Reading a minibinder interface on SecB

The binder covers an exposed strand edge of its target, together with neighbouring loops and a short helix near the C-terminus. The target is the preprotein translocase subunit SecB from Verrucomicrobiota, and the binder is a 93-residue miniprotein. Every structure and outcome here is computed, and no affinity has been measured.

Target sequence: MTPSPLQLERHFFSKVQIDAGPANKPGVANALLCEMEIGQAVEEPKRFQVVLRLKLQSPPDNTASYTGEIHAVGLFKVVNGWPEERIGDLVEANGAAFLYGCIREMVLNVTSRGPWPAVTLGAVTFVQPKTKPANSASAALLPQEAGKS

Starting binder sequence: NNNFLLIMKSDLKRKFLEYAEKVKKEKDKKMFRLLYYALFGSEKEMEETKKSKEFKRILKERGLGPYHEDYIKHFKKFGMDEETALGIFYYLQ

Here is the predicted structure of the unmutated complex.
Amino acid sequence: MTPSPLQLERHFFSKVQIDAGPANKPGVANALLCEMEIGQAVEEPKRFQVVLRLKLQSPPDNTASYTGEIHAVGLFKVVNGWPEERIGDLVEANGAAFLYGCIREMVLNVTSRGPWPAVTLGAVTFVQPKTKPANSASAALLPQEAGKS
Amino acid sequence: NNNFLLIMKSDLKRKFLEYAEKVKKEKDKKMFRLLYYALFGSEKEMEETKKSKEFKRILKERGLGPYHEDYIKHFKKFGMDEETALGIFYYLQ
């Protein structure tokens, strides 16, 4: 077993909201909306903050057994000697995977104490499939200033 | 085991830009540009774009309101898969 090039220094939840619906709805599929933000410490370039925000939302026109919103924050350090150009991929893939596991356990823990069957979030991957480098499509689509609208 | 529709915002952004790149008509490019700001802009850009009269007008013109079926139907015209169209719907709410 080899230590990860991405070391966790601290993690915490900045939001834990889980609501039980009015009834058990075992056939109703939730939407699982996931956002990630990565920040780098200004004076410590090997330190990163990853925020993973997960929303468990009812599908349209139906109320799922559970809904909620969970924000997990991780403070990570990249080991010395890791190639600088690969830091983004490392932090994104390993940081997000760690925090998602934390959220999975939080959801399971809280829903295990709720009125309906407990929820276990499925396994996911944060390793992006390789794509051709995009041309400047996002820049070509975006107005350069608000005055273009 | 559980029935989930997983929509990672970064995946949605990547797929959205792939579809946006293929748009040819200027009217449609404008819609995709405003959607980009509403979905993937800074917090201020998202808030300002969602409040704008122009964005609200474009959604109304295209029949994009509170029903997810309208989003699936509308974006199918651009070859968009159902999951991506649902992502647009959910993240605009």
């Amino acid at each position: 077993m080899t230590p990860s090039p991405l070391q966790l220094e601290r993690h915490f939840f900045s939001k834990v909201q889980i609501d039980a619906g009015p009834a058990n709805k075992p056939g109703v599929a939730n939407a699982l909306l996931c956002e990630m933000e990565i920040g780098q410490a200004v004076e410590e370039p090997k330190r990163f903050q990853v925020v993973l925000r997960l929303k468990l939302q009812s599908p349209p026109d139906n109320t799922a057994s559970y809904t909620g919103e969970i924000h997990a924050v991780g403070l990570f350090k990249v080991v010395n000697g890791w190639p600088e150009e690969r830091i983004g991929d490392l932090v994104e893939a390993n940081g997000a995977a760690f925090l998602y596991g934390c959220i999975r356990e939080m959801v399971l823990n809280v829903t295990s104490r709720g009125p309906w069957p407990a929820v276990t979030l499925g396994a996911v991957t944060f390793v992006q499939p390789k794509t051709k480098p995009a041309n400047s499509a996002s820049a070509a689509l975006l107005p350069q200033e608000a005055g273009k609208s | 085991n559980n029935n989930f529709l997983l929509i990672m915002k970064s995946d949605l952004k990547r797929k959205f830009l792939e579809y946006a790149e293929k748009v040819k008509k200027e009217k449609d490019k404008k819609m995709f540009r405003l959607l980009y700001y509403a979905l993937f802009g800074s917090e201020k850009e998202m808030e300002e774009t969602k409040k704008s009269k122009e964005f609200k007008r474009i959604l109304k013109e295209r029949g994009l309101g509170p029903y997810h079926e309208d989003y699936i139907k509308h974006f199918k015209k651009f070859g968009m898969d159902e999951e991506t169209a649902l992502g647009i719907f959910y993240y605009l709410q």

In the starting model, the binder's strand lies alongside the target's, with binder L5, I7 and K9 making backbone hydrogen bonds to the stretch from target N30 to C34. Binder helices 1 and 2 meet the target's C-terminal region, while helices 5 and 6 approach the loop around target P60. Each candidate makes one substitution in the incumbent, the best design so far, and is compared with it. The substituted residue always belongs to the binder.

The first candidate is E21V, in helix 1, where the glutamate rests against target A137. Is this bad news for predicted binding?

Result: No, it is neither good nor bad, and the incumbent stays. Valine still touches A137. Elsewhere, binder Q93 reaches target Q57, while binder H68 and Y90 lose touch with target P60. An alanine offers only a methyl side chain, which either residue can probably cover without any need for charge.

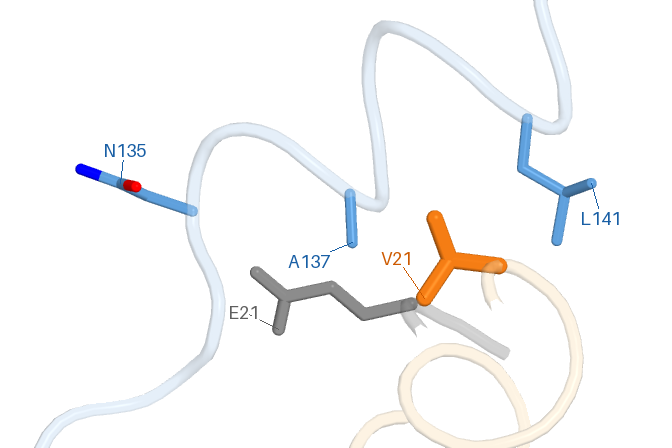
E21V beside target N135, A137 and L141, with the old side chain in gray, the new one in orange and target residues in blue. Each close-up shows one of several predicted models, with close polar atoms joined by dashes; the text follows the consensus of the predictions, so the two can differ.

Y90P alters helix 6, where the tyrosine lies against target A31, L33 and P60. What is its predicted effect on binding?

Result: Negative, and by a wide margin, so it is discarded. The model no longer places the binder reliably, and no new contacts can be read. Proline removes a broad ring from a nonpolar patch and lacks the backbone NH that a helix normally uses. Either change could be responsible.

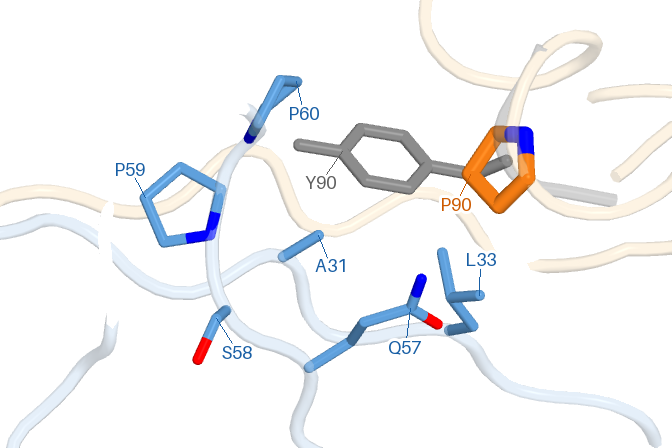
Y90P overlaid on the incumbent's pose, with target A31, L33, Q57, S58, P59 and P60.

E21R returns to the glutamate next to target A137 and reverses its charge. How is the computed favourability of binding affected?

Result: It is essentially unaffected, and E21 is retained. The binder shifts its pose, the arginine meets target L141 instead, and binder A20 loses its contact with that leucine. With negative, nonpolar and positive side chains all faring alike, position 21 appears to contribute little that is specific.

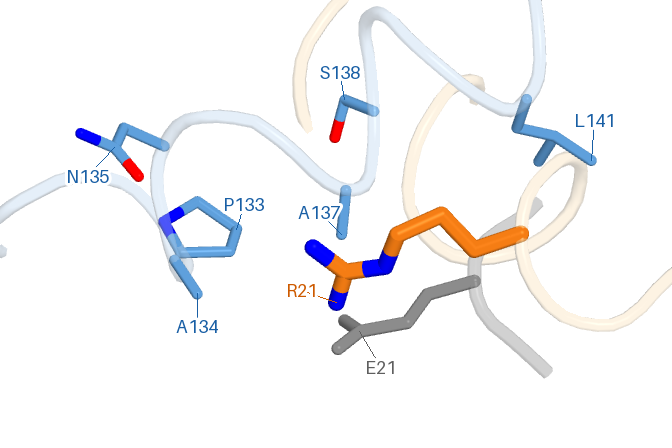
E21R with target P133, A134, N135, A137, S138 and L141.

Y90V puts a small branched side chain in place of the tyrosine that touches target A31, L33 and P60. Up, down or flat: where does predicted binding go?

Result: Down, steeply, and the incumbent stands. Again the model finds no dependable arrangement for the complex. Valine keeps the backbone NH, so proline's peculiar backbone cannot explain both results. Both replacements lack tyrosine's reach and flat surface, which suggests that this patch needs a large side chain, although both are also poor helix formers.

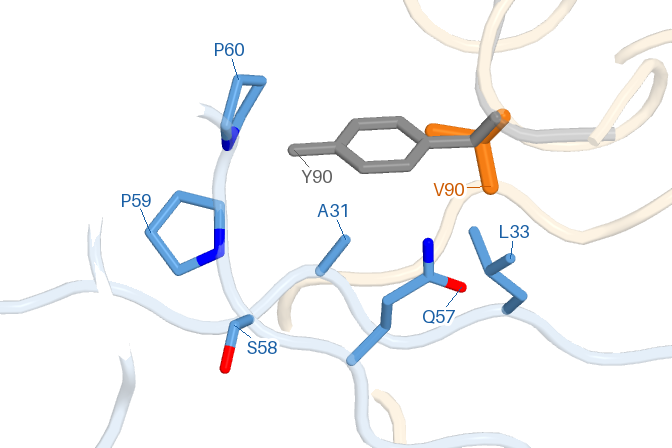
Y90V overlaid on the incumbent's pose, with target A31, L33, Q57, S58, P59 and P60.

Y37F removes the hydroxyl from a helix 2 tyrosine that contacts target L142 and P143. May we ask whether that is bad news for modelled binding?

Result: No, the prediction is about the same, and the substitution is not kept. Phenylalanine stays against L142 but lets go of P143, while binder Y90 picks up target P59. The hydroxyl seems dispensable beside these nonpolar neighbours.

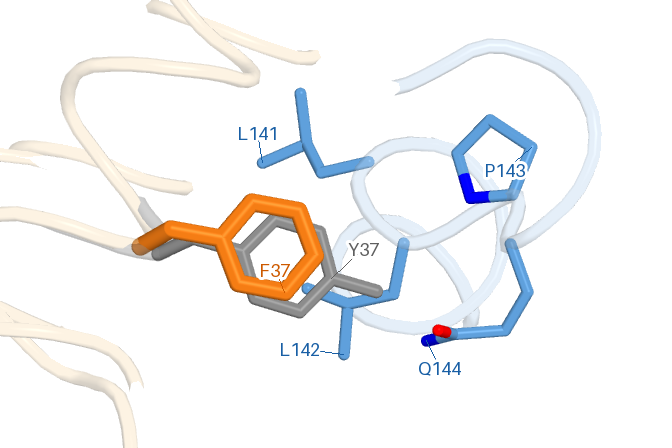
Y37F with target L141, L142, P143 and Q144.

H68R changes a histidine in helix 5 that sits against target P60. What verdict describes the expected effect on binding?

Result: Positive, and this candidate becomes the incumbent. The arginine lies against target P59, while the contacts of binder M8 with target F126 and binder Y90 with target P60 drop away. A longer, more flexible side chain may fit this loop more easily, but the contacts do not clearly explain the gain. Target D61 is nearby, yet no salt bridge to it appears.

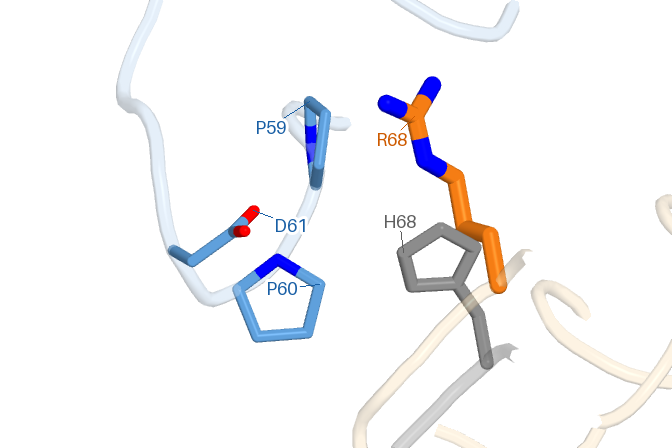
H68R with target P59, P60 and D61.

Q93L alters the binder's C-terminal residue, a loop glutamine that touches target P60 in the incumbent. What happens to the predicted favourability of binding?

Result: It goes up, and Q93L is carried forward with H68R. Leucine keeps P60 and adds target Q57, although binder D11 loses its hydrogen bond to target Q128. A nonpolar side chain probably suits the proline ring and the methylene groups of Q57, and it costs less to strip of water than an amide does.

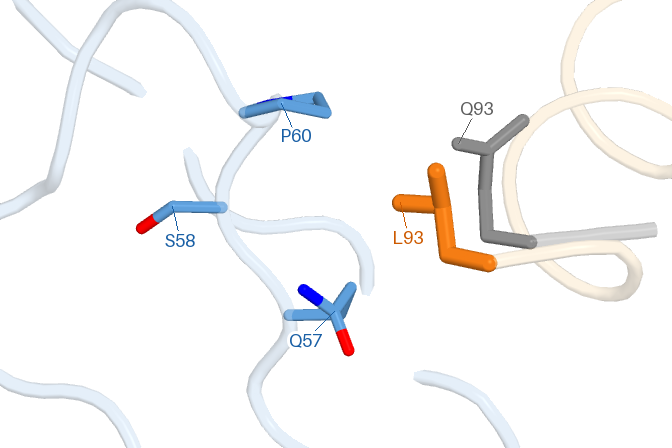
Q93L with target Q57, S58 and P60.

Y37K revisits the helix 2 tyrosine, which in the current model leans on target E145. Is computed binding up, down or flat?

Result: Flat, so Y37 remains. Lysine makes no lasting contact with the target, despite the chance to pair with a glutamate. Opposite charges on an exposed surface need not pair, since water solvates both well. Losing even the ring has little effect, so this position is probably peripheral.

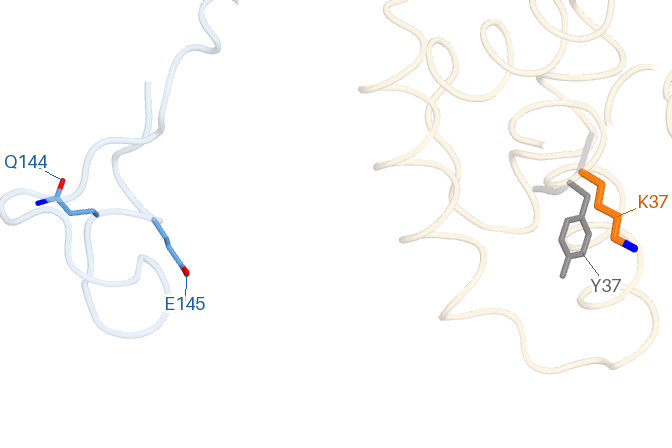
Y37K with target Q144 and E145.

M8I falls in the binder's strand, where methionine touches target C34 and M36. Is it bad news for binding, as predicted?

Result: No, nor is it good news, and the incumbent is unchanged. Isoleucine keeps C34 and trades M36 for target F126, while binder N2 loses a hydrogen bond to the backbone of target T120. Isoleucine is hydrophobic and well suited to strands, so it plausibly does much the same job as methionine.

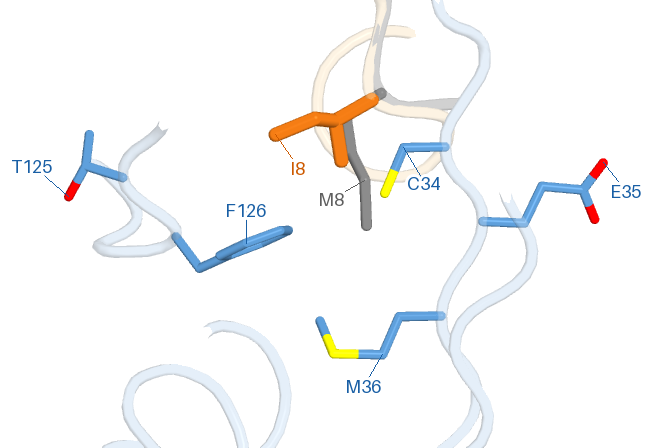
M8I with target C34, E35, M36, T125 and F126.

L6E is also in the strand, at a leucine that nestles against target L32 and V124. What does it do to modelled binding?

Result: Negative, severely so, and it is dropped. The complex has no trustworthy pose. Glutamate would bring a charge into a hydrophobic groove, and the likely cost of burying it could also unsettle the strand pairing on either side.

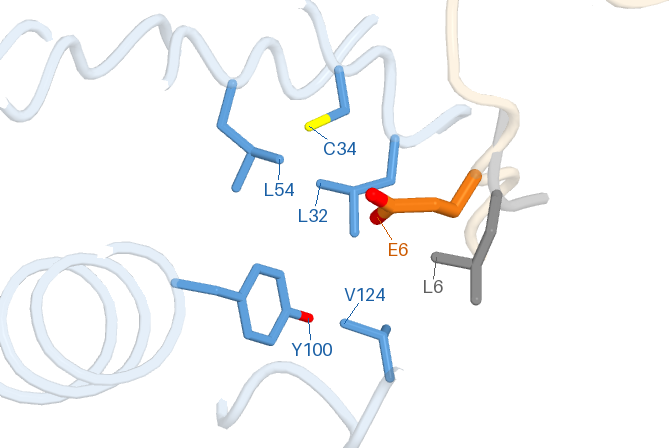
L6E overlaid on the incumbent's pose, with target L32, C34, L54, Y100 and V124.

A20M lengthens a helix 1 alanine that has no persistent target contact in the incumbent. How does the expected favourability of binding respond?

Result: It is largely unaffected, and alanine stays. Methionine finds no consistent partner either. Binder Y36 loses contact with target L142, and the hydrogen bond from binder N2 to target T120 is absent. Extra hydrophobic bulk presumably offers little without a surface to settle against.

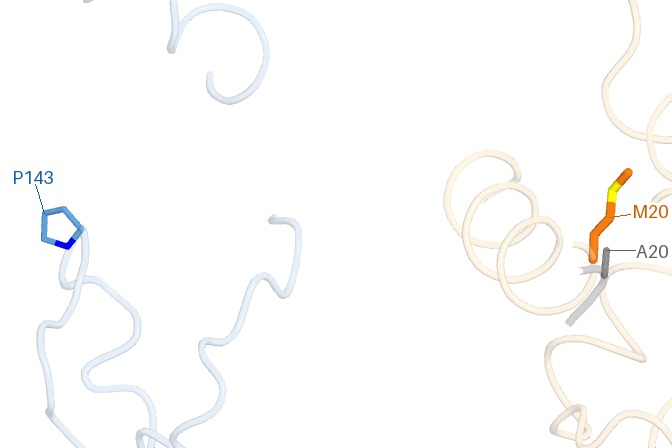
A20M with target P143.

L93R replaces the terminal leucine, which lies against target Q57 and P60. Up, down or flat for predicted binding?

Result: Down, and the incumbent keeps its leucine. Arginine only grazes Q57 and gives up P60. Binder D11 regains its hydrogen bond to target Q128 and binder Y91 meets target E35, but these evidently do not compensate. Leucine now outperforms both glutamine and arginine, supporting the inference that this spot prefers nonpolar packing.

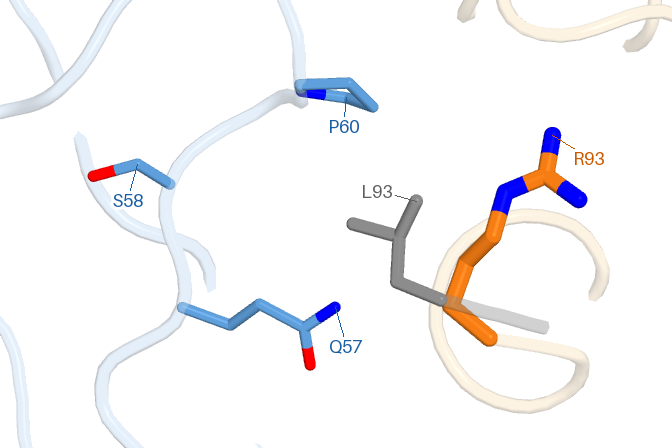
L93R with target Q57, S58 and P60.

L17F places an aromatic ring in helix 1, where leucine currently contacts target L142. Would that be bad news for computed binding?

Result: No, it is neither good nor bad, and it is not adopted. Phenylalanine holds L142 and adds target S138, while binder N2 loses its bond to target T120. Either hydrophobic residue seems adequate here, and an added contact need not improve a design.

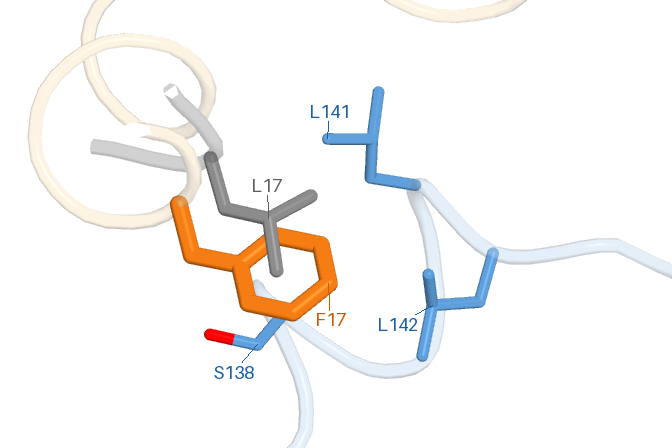
L17F with target S138, L141 and L142.

R68E reverses the charge of the helix 5 arginine that rests on target P59. What, is the predicted effect on binding?

Result: Neutral, so arginine stays. Glutamate only brushes P59, and the bond between binder N2 and target T120 again disappears. This argues against positive charge as the reason for the earlier gain from H68R. Moving away from histidine may matter more, though the contacts leave the cause unresolved.

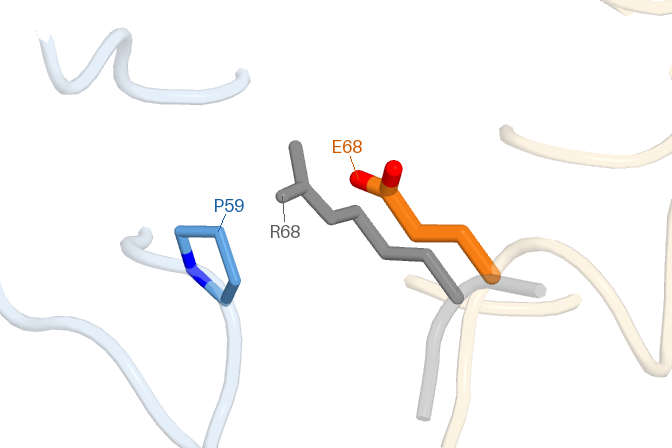
R68E with target P59.

L6F exchanges the strand leucine, next to target L32 and V124, for phenylalanine. How is the modelled favourability of binding affected?

Result: It goes up, and L6F joins H68R and Q93L in the incumbent. The ring keeps both neighbours and also reaches target C34 and F126. Binder F4 moves from target N30 and V119 toward G122 and V124, and binder N2 loses its bond to target T120. The groove apparently has room that leucine leaves unfilled. Together with L6E, this suggests a site that rewards nonpolar bulk and resists negative charge.

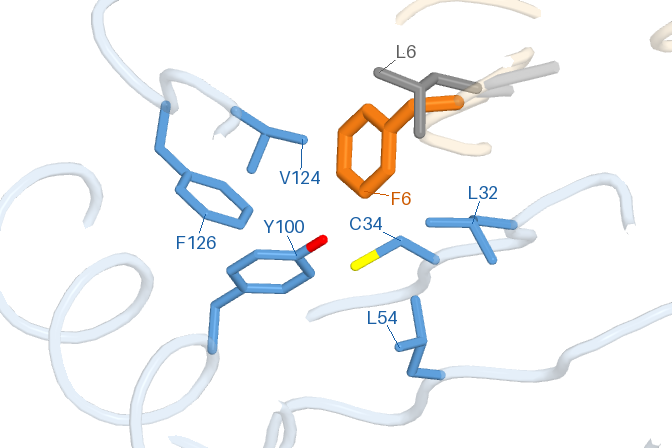
L6F with target L32, C34, L54, Y100, V124 and F126.

E18H changes a helix 1 glutamate that makes no regular contact with the target. Does expected binding go up, go down or stay flat?

Result: Flat, and the incumbent holds. Histidine likewise stays clear of the target, and binder E21 loses touch with target A137. Position 18 probably lies too far from the interface for this change in chemistry to matter.

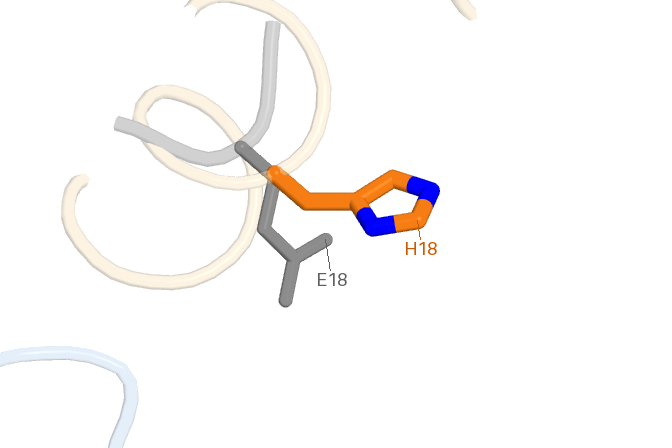
E18H, with no target residue close enough to be drawn.

The best design overall carries L6F, H68R and Q93L. Its predicted binding is far better than that of the starting design, and its interface is modelled with confidence.

Final binder sequence: NNNFLFIMKSDLKRKFLEYAEKVKKEKDKKMFRLLYYALFGSEKEMEETKKSKEFKRILKERGLGPYREDYIKHFKKFGMDEETALGIFYYLL

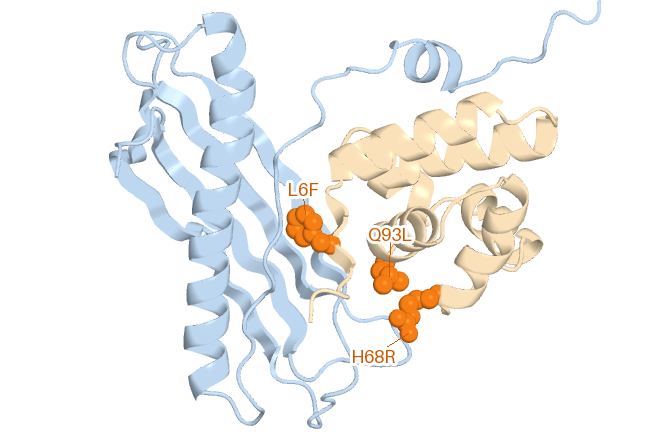
The whole final complex, with the target in pale blue, the binder in pale orange and the side chains that differ from the start as orange spheres.

For this target, the predictions favour a binder strand paired with target L32 to C34 and flanked by nonpolar side chains. Binder position 6 does best with phenylalanine, filling the groove lined by target L32, C34, V124 and F126, while position 8 accepts methionine or isoleucine. On the strand's other face, the models favour keeping tyrosine at binder position 90, over target A31 and L33, and placing leucine at 93, against target Q57 and P60. Arginine at binder position 68 is preferred to histidine, but its charge seems unnecessary. The salt bridge from binder K9 to target E35 is present in both the starting and final models, though its value is untested.

The predictions argue against glutamate at binder position 6, proline or valine at 90, and arginine at 93. Binder positions 17, 18, 20, 21 and 37 tolerate the substitutions tried without a clear gain, so the computed preference is for well-fitted hydrophobic packing beside the paired strands and the target's proline loop.